# Reading a Peptidase Surface: One Minibinder, Mutation by Mutation

## The target and its site

The target is a peptidase S24/S26A/S26B/S26C domain-containing protein from Pseudomonadota, and the chain shown may be one domain of it. These peptidase families include LexA-like repressors and signal peptidases.

Target sequence: MELAKTVADMLTTPERPIDAAAIRFMTMQGDSMGPEIRPGDKIAVNLADCTPSPPGLFVLWDGLENIVCRLEFIHSDGKPIVNVSFANPAYSSRLVPLAECEITGRIVGRWVRTA

The site joins two surfaces. One is helical and mostly apolar, with L3, T6, V7, M10, L11, A20 and A21. The other is built from strands, where I23, F25, A44, V108 and W111 offer apolar surface and R24, K42, R110 and R113 add positive charge. A loop with R16, I18 and D19 lies alongside.

The binder is a 75-residue minibinder. Its helix 1 and strand 1 cover the target's strands, while helix 2 rests on the target's helical side.

Starting design: NSLLNYLRGLRRILKFQINEYEEYKRKKEEGEKLNFTFEFNGKVYEDEQAEEQYKKDLEKLKIVQELIEIIEAQQ

Co-folded model of the target and the binder:
Amino acid sequence: MELAKTVADMLTTPERPIDAAAIRFMTMQGDSMGPEIRPGDKIAVNLADCTPSPPGLFVLWDGLENIVCRLEFIHSDGKPIVNVSFANPAYSSRLVPLAECEITGRIVGRWVRTA
Amino acid sequence: NSLLNYLRGLRRILKFQINEYEEYKRKKEEGEKLNFTFEFNGKVYEDEQAEEQYKKDLEKLKIVQELIEIIEAQQ
Repeated sequence: MELAKTVADMLTTPERPIDAAAIRFMTMQGDSMGPEIRPGDKIAVNLADCTPSPPGLFVLWDGLENIVCRLEFIHSDGKPIVNVSFANPAYSSRLVPLAECEITGRIVGRWVRTA
Repeated sequence: NSLLNYLRGLRRILKFQINEYEEYKRKKEEGEKLNFTFEFNGKVYEDEQAEEQYKKDLEKLKIVQELIEIIEAQQ
């Protein structure tokens, strides 16, 4: 009972529940999400959440590397489409078929240091 | 087995958060003027709140590590 209570307390904190087994950490590369997420910032990725609805920040495999971007599902009469965009306005958004998106997971955390 | 996987995940998260806070503290002690903010699972922690969470993470890690060892010894 004491062990189960301790585990339950950890699982029912004020933070939203997450599947801890699915969480991974990575370091932000490049400036595509600046100033929101800067190179060197650490981010947490939920590997169990690969659905771009609701819209949010994700890690996407682009065939060469994992990139960080904002994804929004766009419902259309044809094949499902995803809007891929970036916080840095120097980077253009684009529409990509969902079937061509290799979504690694949703970003659920970030660690930033400011001066 | 699924409990063990969950606990190992929680240990990984706790170790990461502890390490990030300790690195921040070391840099601040070296004279850098830094603020530390992290967001995880919809909650934001700043300076004093981050230190409070750090102390909780240390205690949670002890418990999680002990639970993992107990379960591993039974397998």

The structures are computer models, and every verdict on whether a mutation helps, hurts or leaves binding unchanged is also computed, not measured. Whether any of these designs really binds is unknown. Each candidate is compared with the working design, which changes only when a candidate is predicted to be better.

## Helix 1 and strand 1

Q: R12 is in helix 1 and F38 in strand 1. What does R12H/F38P do?

A: It is expected to reduce affinity greatly, so the working design stays. The R12 side chain hydrogen-bonds to the backbone of target A20, A21 and I23, and F38 packs against W111. The model finds no reliable placement for the candidate, so its new contacts can't be read. Proline generally fits poorly in strands, which may contribute, but the two mutations aren't separated.

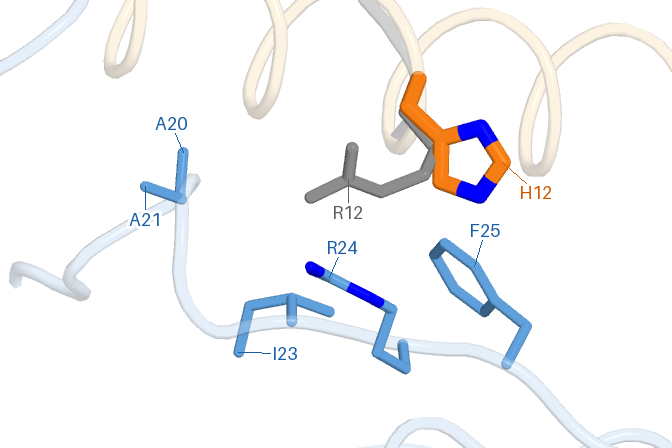
Close-up of R12H laid onto the earlier design's pose, with the old side chain gray, the new one orange and target residues A20, A21, I23, R24 and F25 blue. Each close-up shows one of several predicted models, with close polar atoms joined by dashes; a bond that most other predictions lack is treated as absent in the text.

Q: What if helix 1 instead takes L10K/R12A?

A: This candidate ranks far worse, and the working design is kept. L10 packs on target A20, next to the backbone contacts made by R12. Once again the modelled complex is too uncertain to show what replaces them. Alanine can't form R12's side-chain hydrogen bonds, and lysine brings charge to an apolar contact; either could plausibly hurt.

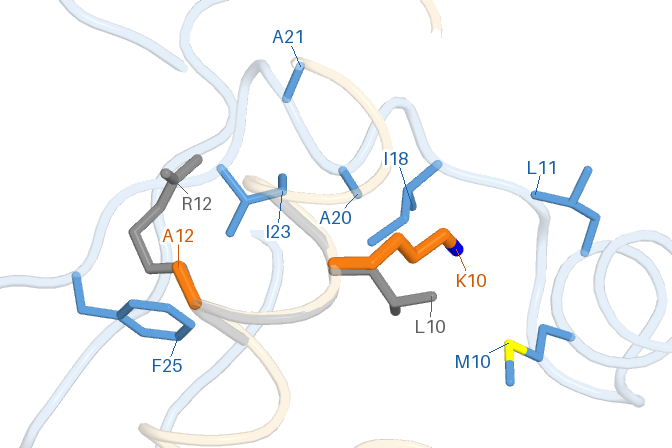
Close-up of R12A and L10K laid onto the earlier design's pose, near target residues M10, L11, A20, A21, I23 and F25.

Q: Two aromatic residues change next, F16 in helix 1 and F36 in strand 1. How does F16Y/F36L fare?

A: It is predicted to destabilize the complex strongly and isn't carried forward. F16 packs on F25, K42 and W111 of the target; F36 packs on W111 and R113. The candidate's binding pose can't be trusted. Leucine lacks an aromatic ring and tyrosine adds a polar hydroxyl, but this pair can't show which matters more.

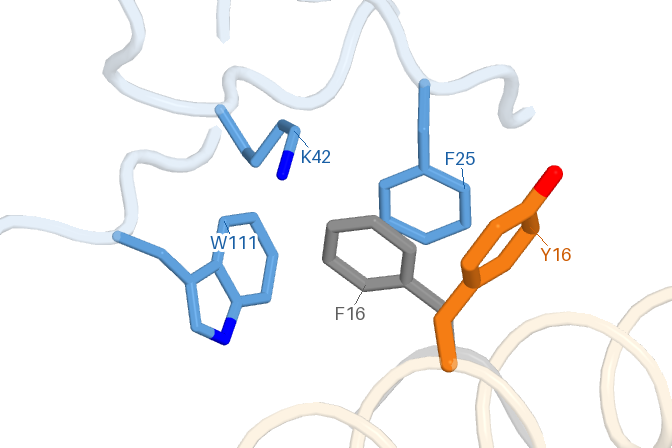
Close-up of F16Y laid onto the earlier design's pose, with target residues F25, K42 and W111.

Q: F40 sits further along strand 1. What follows from F16S/F40A?

A: The candidate is a far poorer predicted binder, so the working design is unchanged. F40 has the broadest apolar contact in the interface, touching target I18, I23, A44, V108 and W111. Both replacements are much smaller than phenylalanine, which probably leaves apolar surface uncovered, although no dependable pose exists to confirm it.

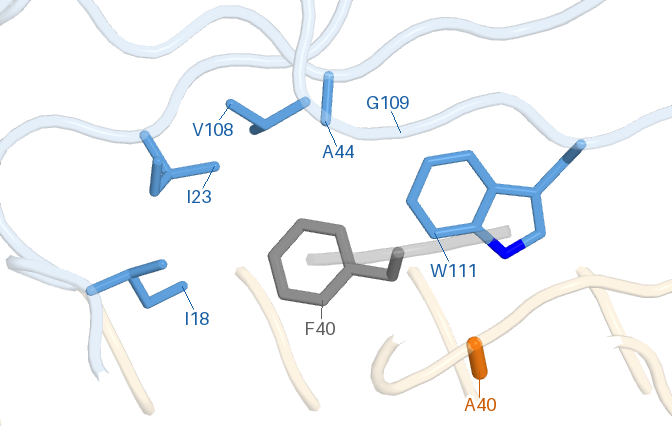
Close-up of F40A laid onto the earlier design's pose, among target residues I18, I23, A44, V108 and W111.

Q: Can F40 become acidic, with a small change in helix 2, as F40E/K60R?

A: The pair is computed to be highly unfavorable and is dropped. K60 only grazes target M10, whereas F40 is surrounded by apolar residues. Glutamate's charge likely suits those neighbors badly. The model gives no firm placement, and the share due to K60R remains unknown.

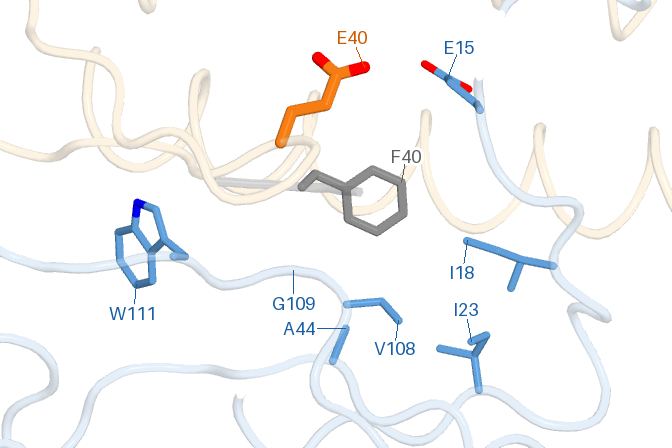
Close-up of F40E near target residues E15, I18, I23, A44, V108 and W111.

## The helix face beside F40

Q: I13V is a single, gentle mutation in helix 1. Does the smaller side chain suffice?

A: It ranks worse, and the working design stays. I13 packs on target A20, I23 and F25; V13 keeps I23 and F25 but loses A20. Elsewhere, F40 loses I23, I63 loses M10, and K27 comes near the like-charged R113. Valine's smaller size is a reasonable explanation for the lost A20 contact.

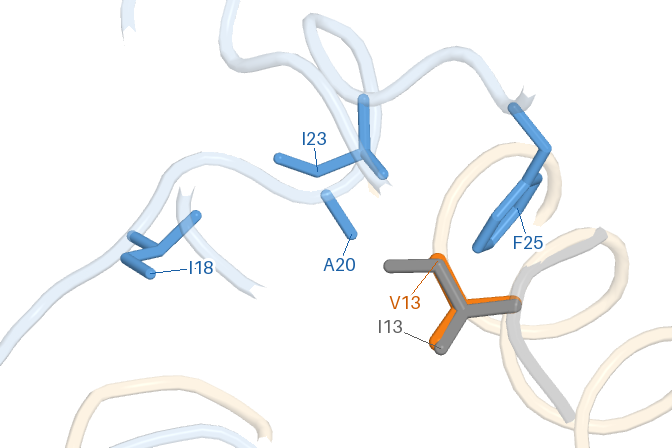
Close-up of I13V with target residues I18, A20, I23 and F25.

Q: Lysine keeps the positive charge at position 12. How does R12K/Y45F do, with Y45 in strand 2?

A: It is expected to reduce affinity, so it isn't adopted. K12 still hydrogen-bonds to the backbone of target I23 and now packs on F25, but the bonds to A20 and A21 disappear. Position 45 has no steady target contact before or after. F40 also loses I23, and V64 loses M10. Lysine has fewer hydrogen-bonding groups than arginine, which may explain the thinner network.

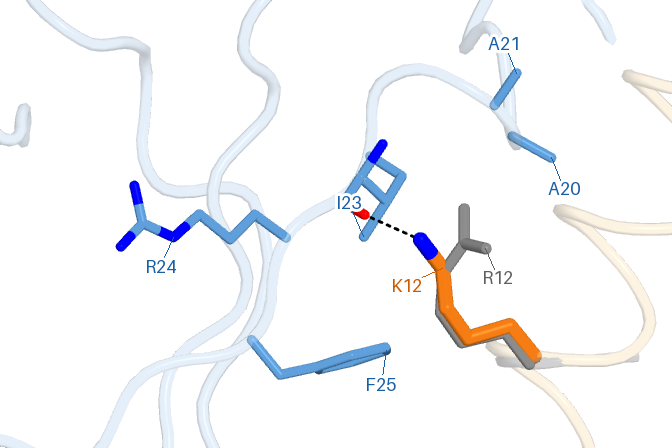
Close-up of R12K beside target residues A20, A21, I23, R24 and F25.

Q: What happens with L10D/F40G, one mutation in helix 1 and one in strand 1?

A: The complex is predicted to be strongly destabilized, and the working design remains. L10's packing on A20 and F40's wide apolar contact are both at stake, but the candidate has no pose solid enough to inspect. Glycine has no side chain to replace the phenylalanine, a likely part of the loss, while aspartate's share is unresolved.

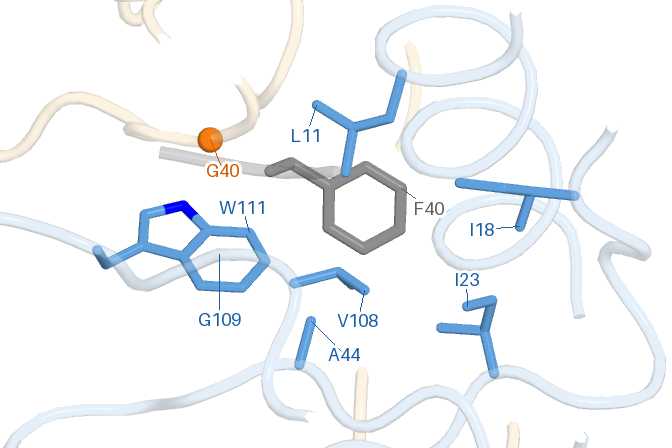
Close-up of F40G with target residues L11, I18, I23, A44, V108 and W111.

Q: F16Y now appears alone. Is one added hydroxyl tolerated?

A: It ranks far worse and is set aside. Here the mutation has no partner, so this large predicted loss belongs to it. F16 packs on target F25, K42 and W111, and the aromatic ring is retained in tyrosine. The added polarity or bulk may be poorly accommodated, but without a credible pose the contacts can't settle it.

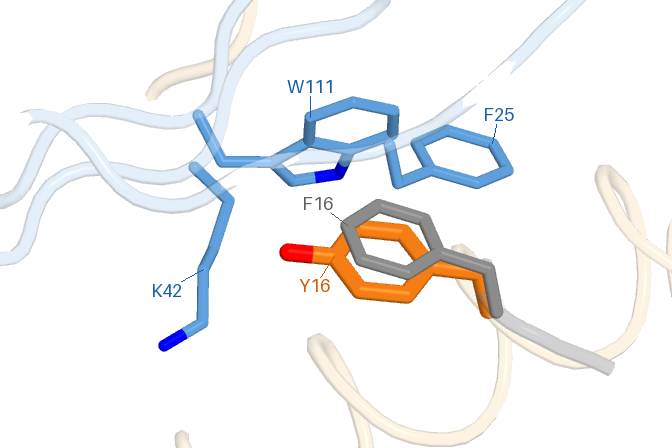
Close-up of F16Y with target residues F25, K42 and W111.

Q: Valine is apolar and common in strands. Does F40V work by itself?

A: It is a far poorer predicted binder, and the working design holds. Valine keeps the apolar character of F40 but not its size or ring. That suggests being apolar isn't enough beside I18, I23, A44, V108 and W111, though the candidate's own contacts can't be read with confidence.

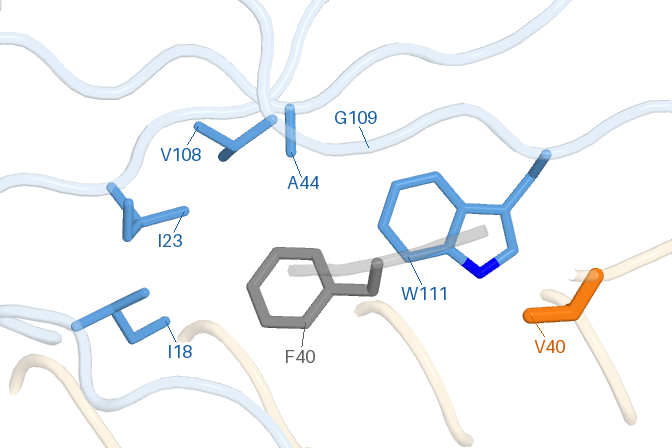
Close-up of F40V laid onto the earlier design's pose, near target residues I18, I23, A44, V108 and W111.

Q: And F40D, also alone?

A: It is computed to be highly unfavorable and goes no further. The mutation swaps a large apolar ring for a small, charged side chain, a probable mismatch with the same five target residues. As before, the model can't place the complex securely.

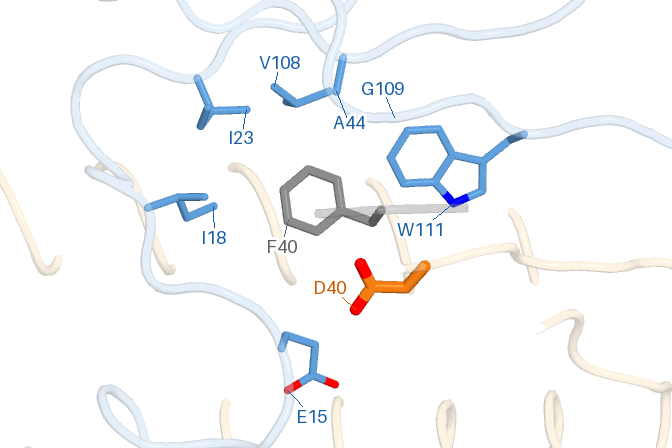
Close-up of F40D laid onto the earlier design's pose, near target residues E15, I18, I23, A44, V108 and W111.

## Acids, strand edge and helix ends

Q: E20 in helix 1 and E39 in strand 1 are both acidic. What does E20S/E39D do?

A: The candidate is predicted to destabilize the complex severely, so both acids stay. E20 forms salt bridges with target K42 and R113, packs on W111, and hydrogen-bonds to R113 through its own backbone. E39 pairs with R110 backbone to backbone and also forms a salt bridge with it. Serine removes a charge and aspartate shortens the other acid, both plausible costs, but there is no trustworthy pose and no way to divide the blame.

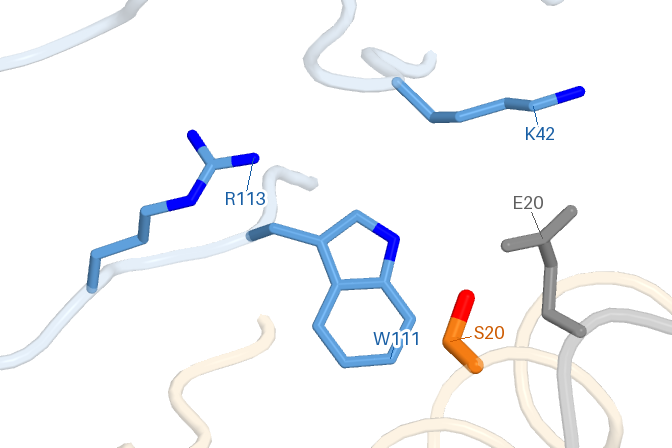
Close-up of E20S with target residues K42, W111 and R113.

Q: Near the start of helix 1, what does N5D change?

A: It is expected to enhance affinity and becomes the working design. The contacts don't explain why. Position 5 only brushes target A21 before and after, while E20 loses its salt bridge and backbone hydrogen bond to R113, and F36 no longer packs on R113. The gain belongs to N5D, but its cause stays open.

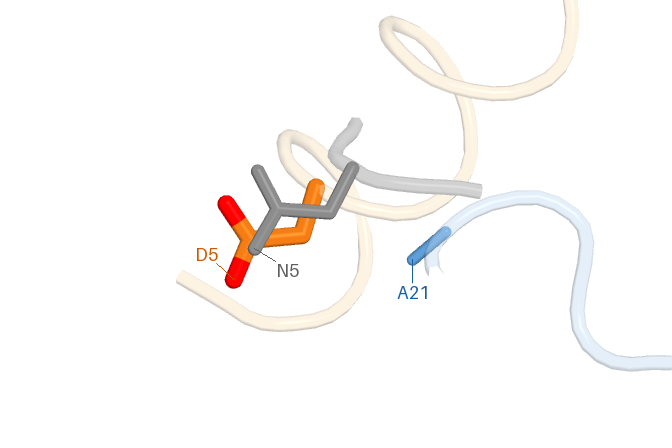
Close-up of N5D beside target residue A21.

Q: In strand 1, how does T37S/F38Y compare with the N5D design?

A: It ranks better and is carried forward. S37 keeps the backbone pairing with target V112, and Y38 still packs on W111. E20 regains its salt bridge and backbone hydrogen bond to R113, and F36 packs on R113 again, while Q17 loses its packing on W111. The restored charge pairing may help, but the credit can't be split between the two mutations.

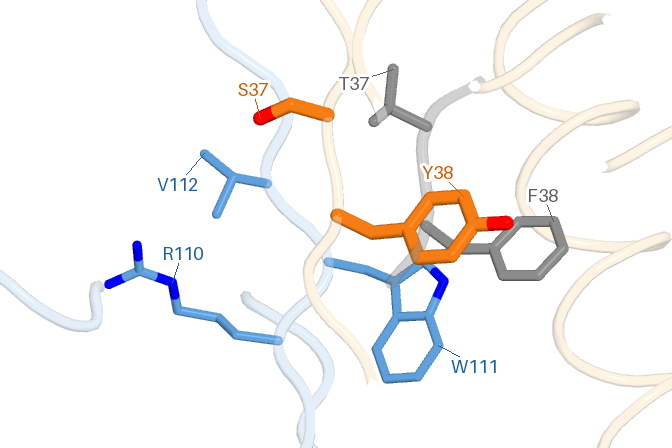
Close-up of T37S and F38Y along target residues R110, W111 and V112.

Q: Y6 is in helix 1 and F36 in strand 1. What comes of Y6R/F36G?

A: This is a poorer predicted binder, so the working design stays. Y6 packs on target L11 and A20; R6 keeps L11 and hydrogen-bonds to its backbone. G36 has no steady contact, where F36 had packed on W111 and R113. The backbone pairings of N35 with T114 and S37 with V112 also vanish, though N1 gains a hydrogen bond to D19. Glycine's missing side chain likely accounts for the lost packing at 36.

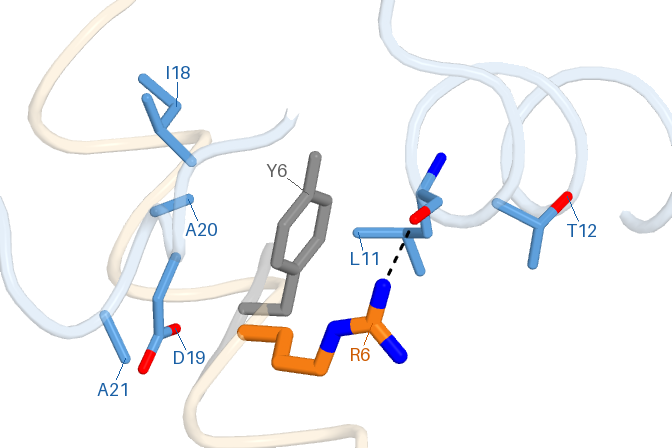
Close-up of Y6R with target residues L11, D19, A20 and A21.

Q: Q17 is in helix 1 and L34 in the loop before strand 1. Does Q17I/L34V help?

A: The pair is predicted to stabilize the complex and becomes the working design. Q17 merely skims target W111, whereas I17 packs on it. Position 34 touches T114 only lightly both before and after. An apolar side chain probably suits the tryptophan better than glutamine does, but L34V isn't tested separately.

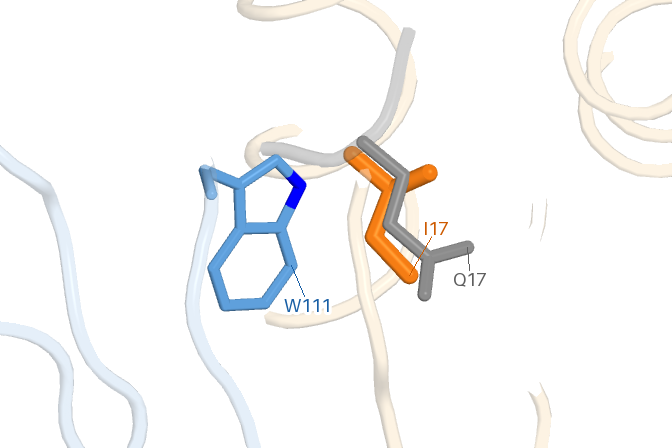
Close-up of Q17I against target residue W111.

Q: What if two aromatic residues are exchanged for others, as Y24W/F36Y?

A: It ranks worse and isn't kept. Y24, in helix 1, has a slight contact with target R113 that W24 lacks. Y36 still packs on W111 but no longer on R113, although V34 picks up that residue. The thinner contact with R113 may matter, and the two mutations remain entangled.

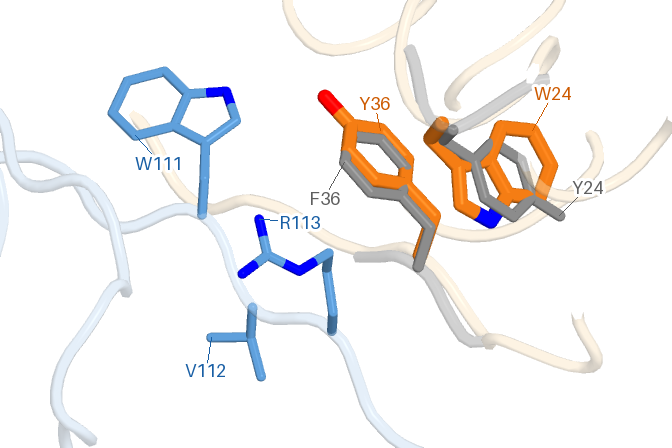
Close-up of F36Y and Y24W with target residues W111, V112 and R113.

Q: Tyrosine is the closest relative of phenylalanine. How does Y6H/F40Y fare?

A: It is computed to be unfavorable, and the working design stands. H6 gains a hydrogen bond to target D19 but loses the packing on L11 and A20. Y40 keeps A44, V108 and W111 while losing I18 and I23. Tyrosine's hydroxyl may sit poorly among apolar neighbors, but Y6H could share the cost.

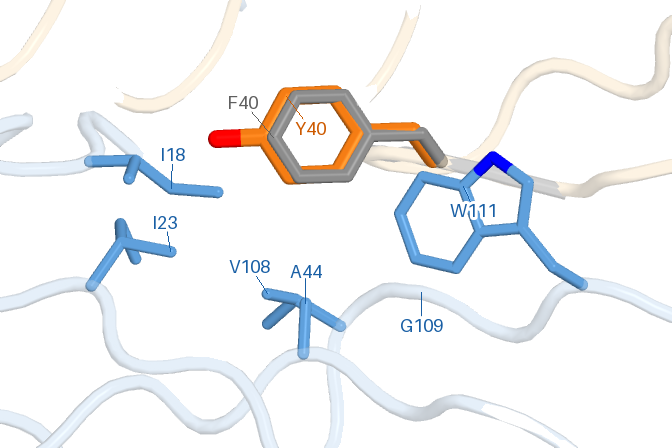
Close-up of F40Y among target residues I18, I23, A44, V108 and W111.

## The complete interface

The overall best is the working design reached with Q17I/L34V, which also carries N5D and T37S/F38Y. It ranks far better than the start, with a confidently modelled interface.

Final design: NSLLDYLRGLRRILKFIINEYEEYKRKKEEGEKVNFSYEFNGKVYEDEQAEEQYKKDLEKLKIVQELIEIIEAQQ

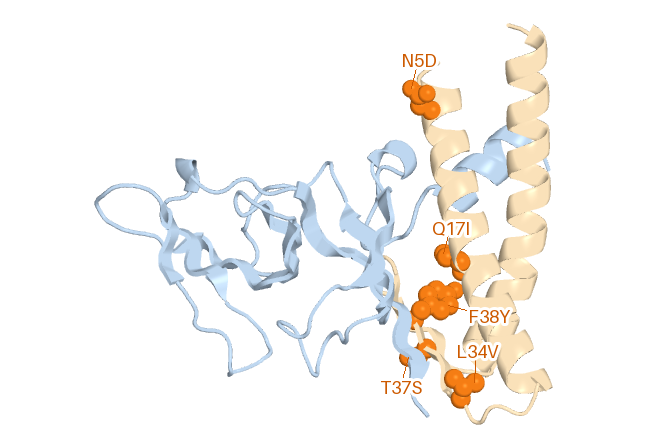
The whole final complex, with the target pale blue, the binder pale orange and the side chains that differ from the start shown as orange spheres.

## What this target wants from a binder

The predictions favor a large apolar aromatic at binder position 40, against target I18, I23, A44, V108 and W111. V and D each fail badly alone; A, E and G do so in pairs, and Y is also worse in a pair. Position 16 favors phenylalanine, since even F16Y alone brings a large predicted loss. At 13, isoleucine is preferred to valine.

Around W111, position 38 accepts tyrosine and position 17 accepts isoleucine, each within a favorable pair. F36 is best kept on present evidence, though L, G and Y there were all tried with partners. The strand's backbone pairing with R110, V112 and T114 also seems worth preserving.

For charge, the predictions favor keeping R12 for its hydrogen bonds to the target's backbone, and E20 and E39 opposite K42, R110 and R113. Those lessons rest on paired mutations, as do those for keeping L10 and Y6 near A20. N5D helps alone, for reasons the contacts don't show.

What to avoid, then, is shrinking or charging position 40, adding a hydroxyl at 16, and giving up the acids that face the target's basic residues.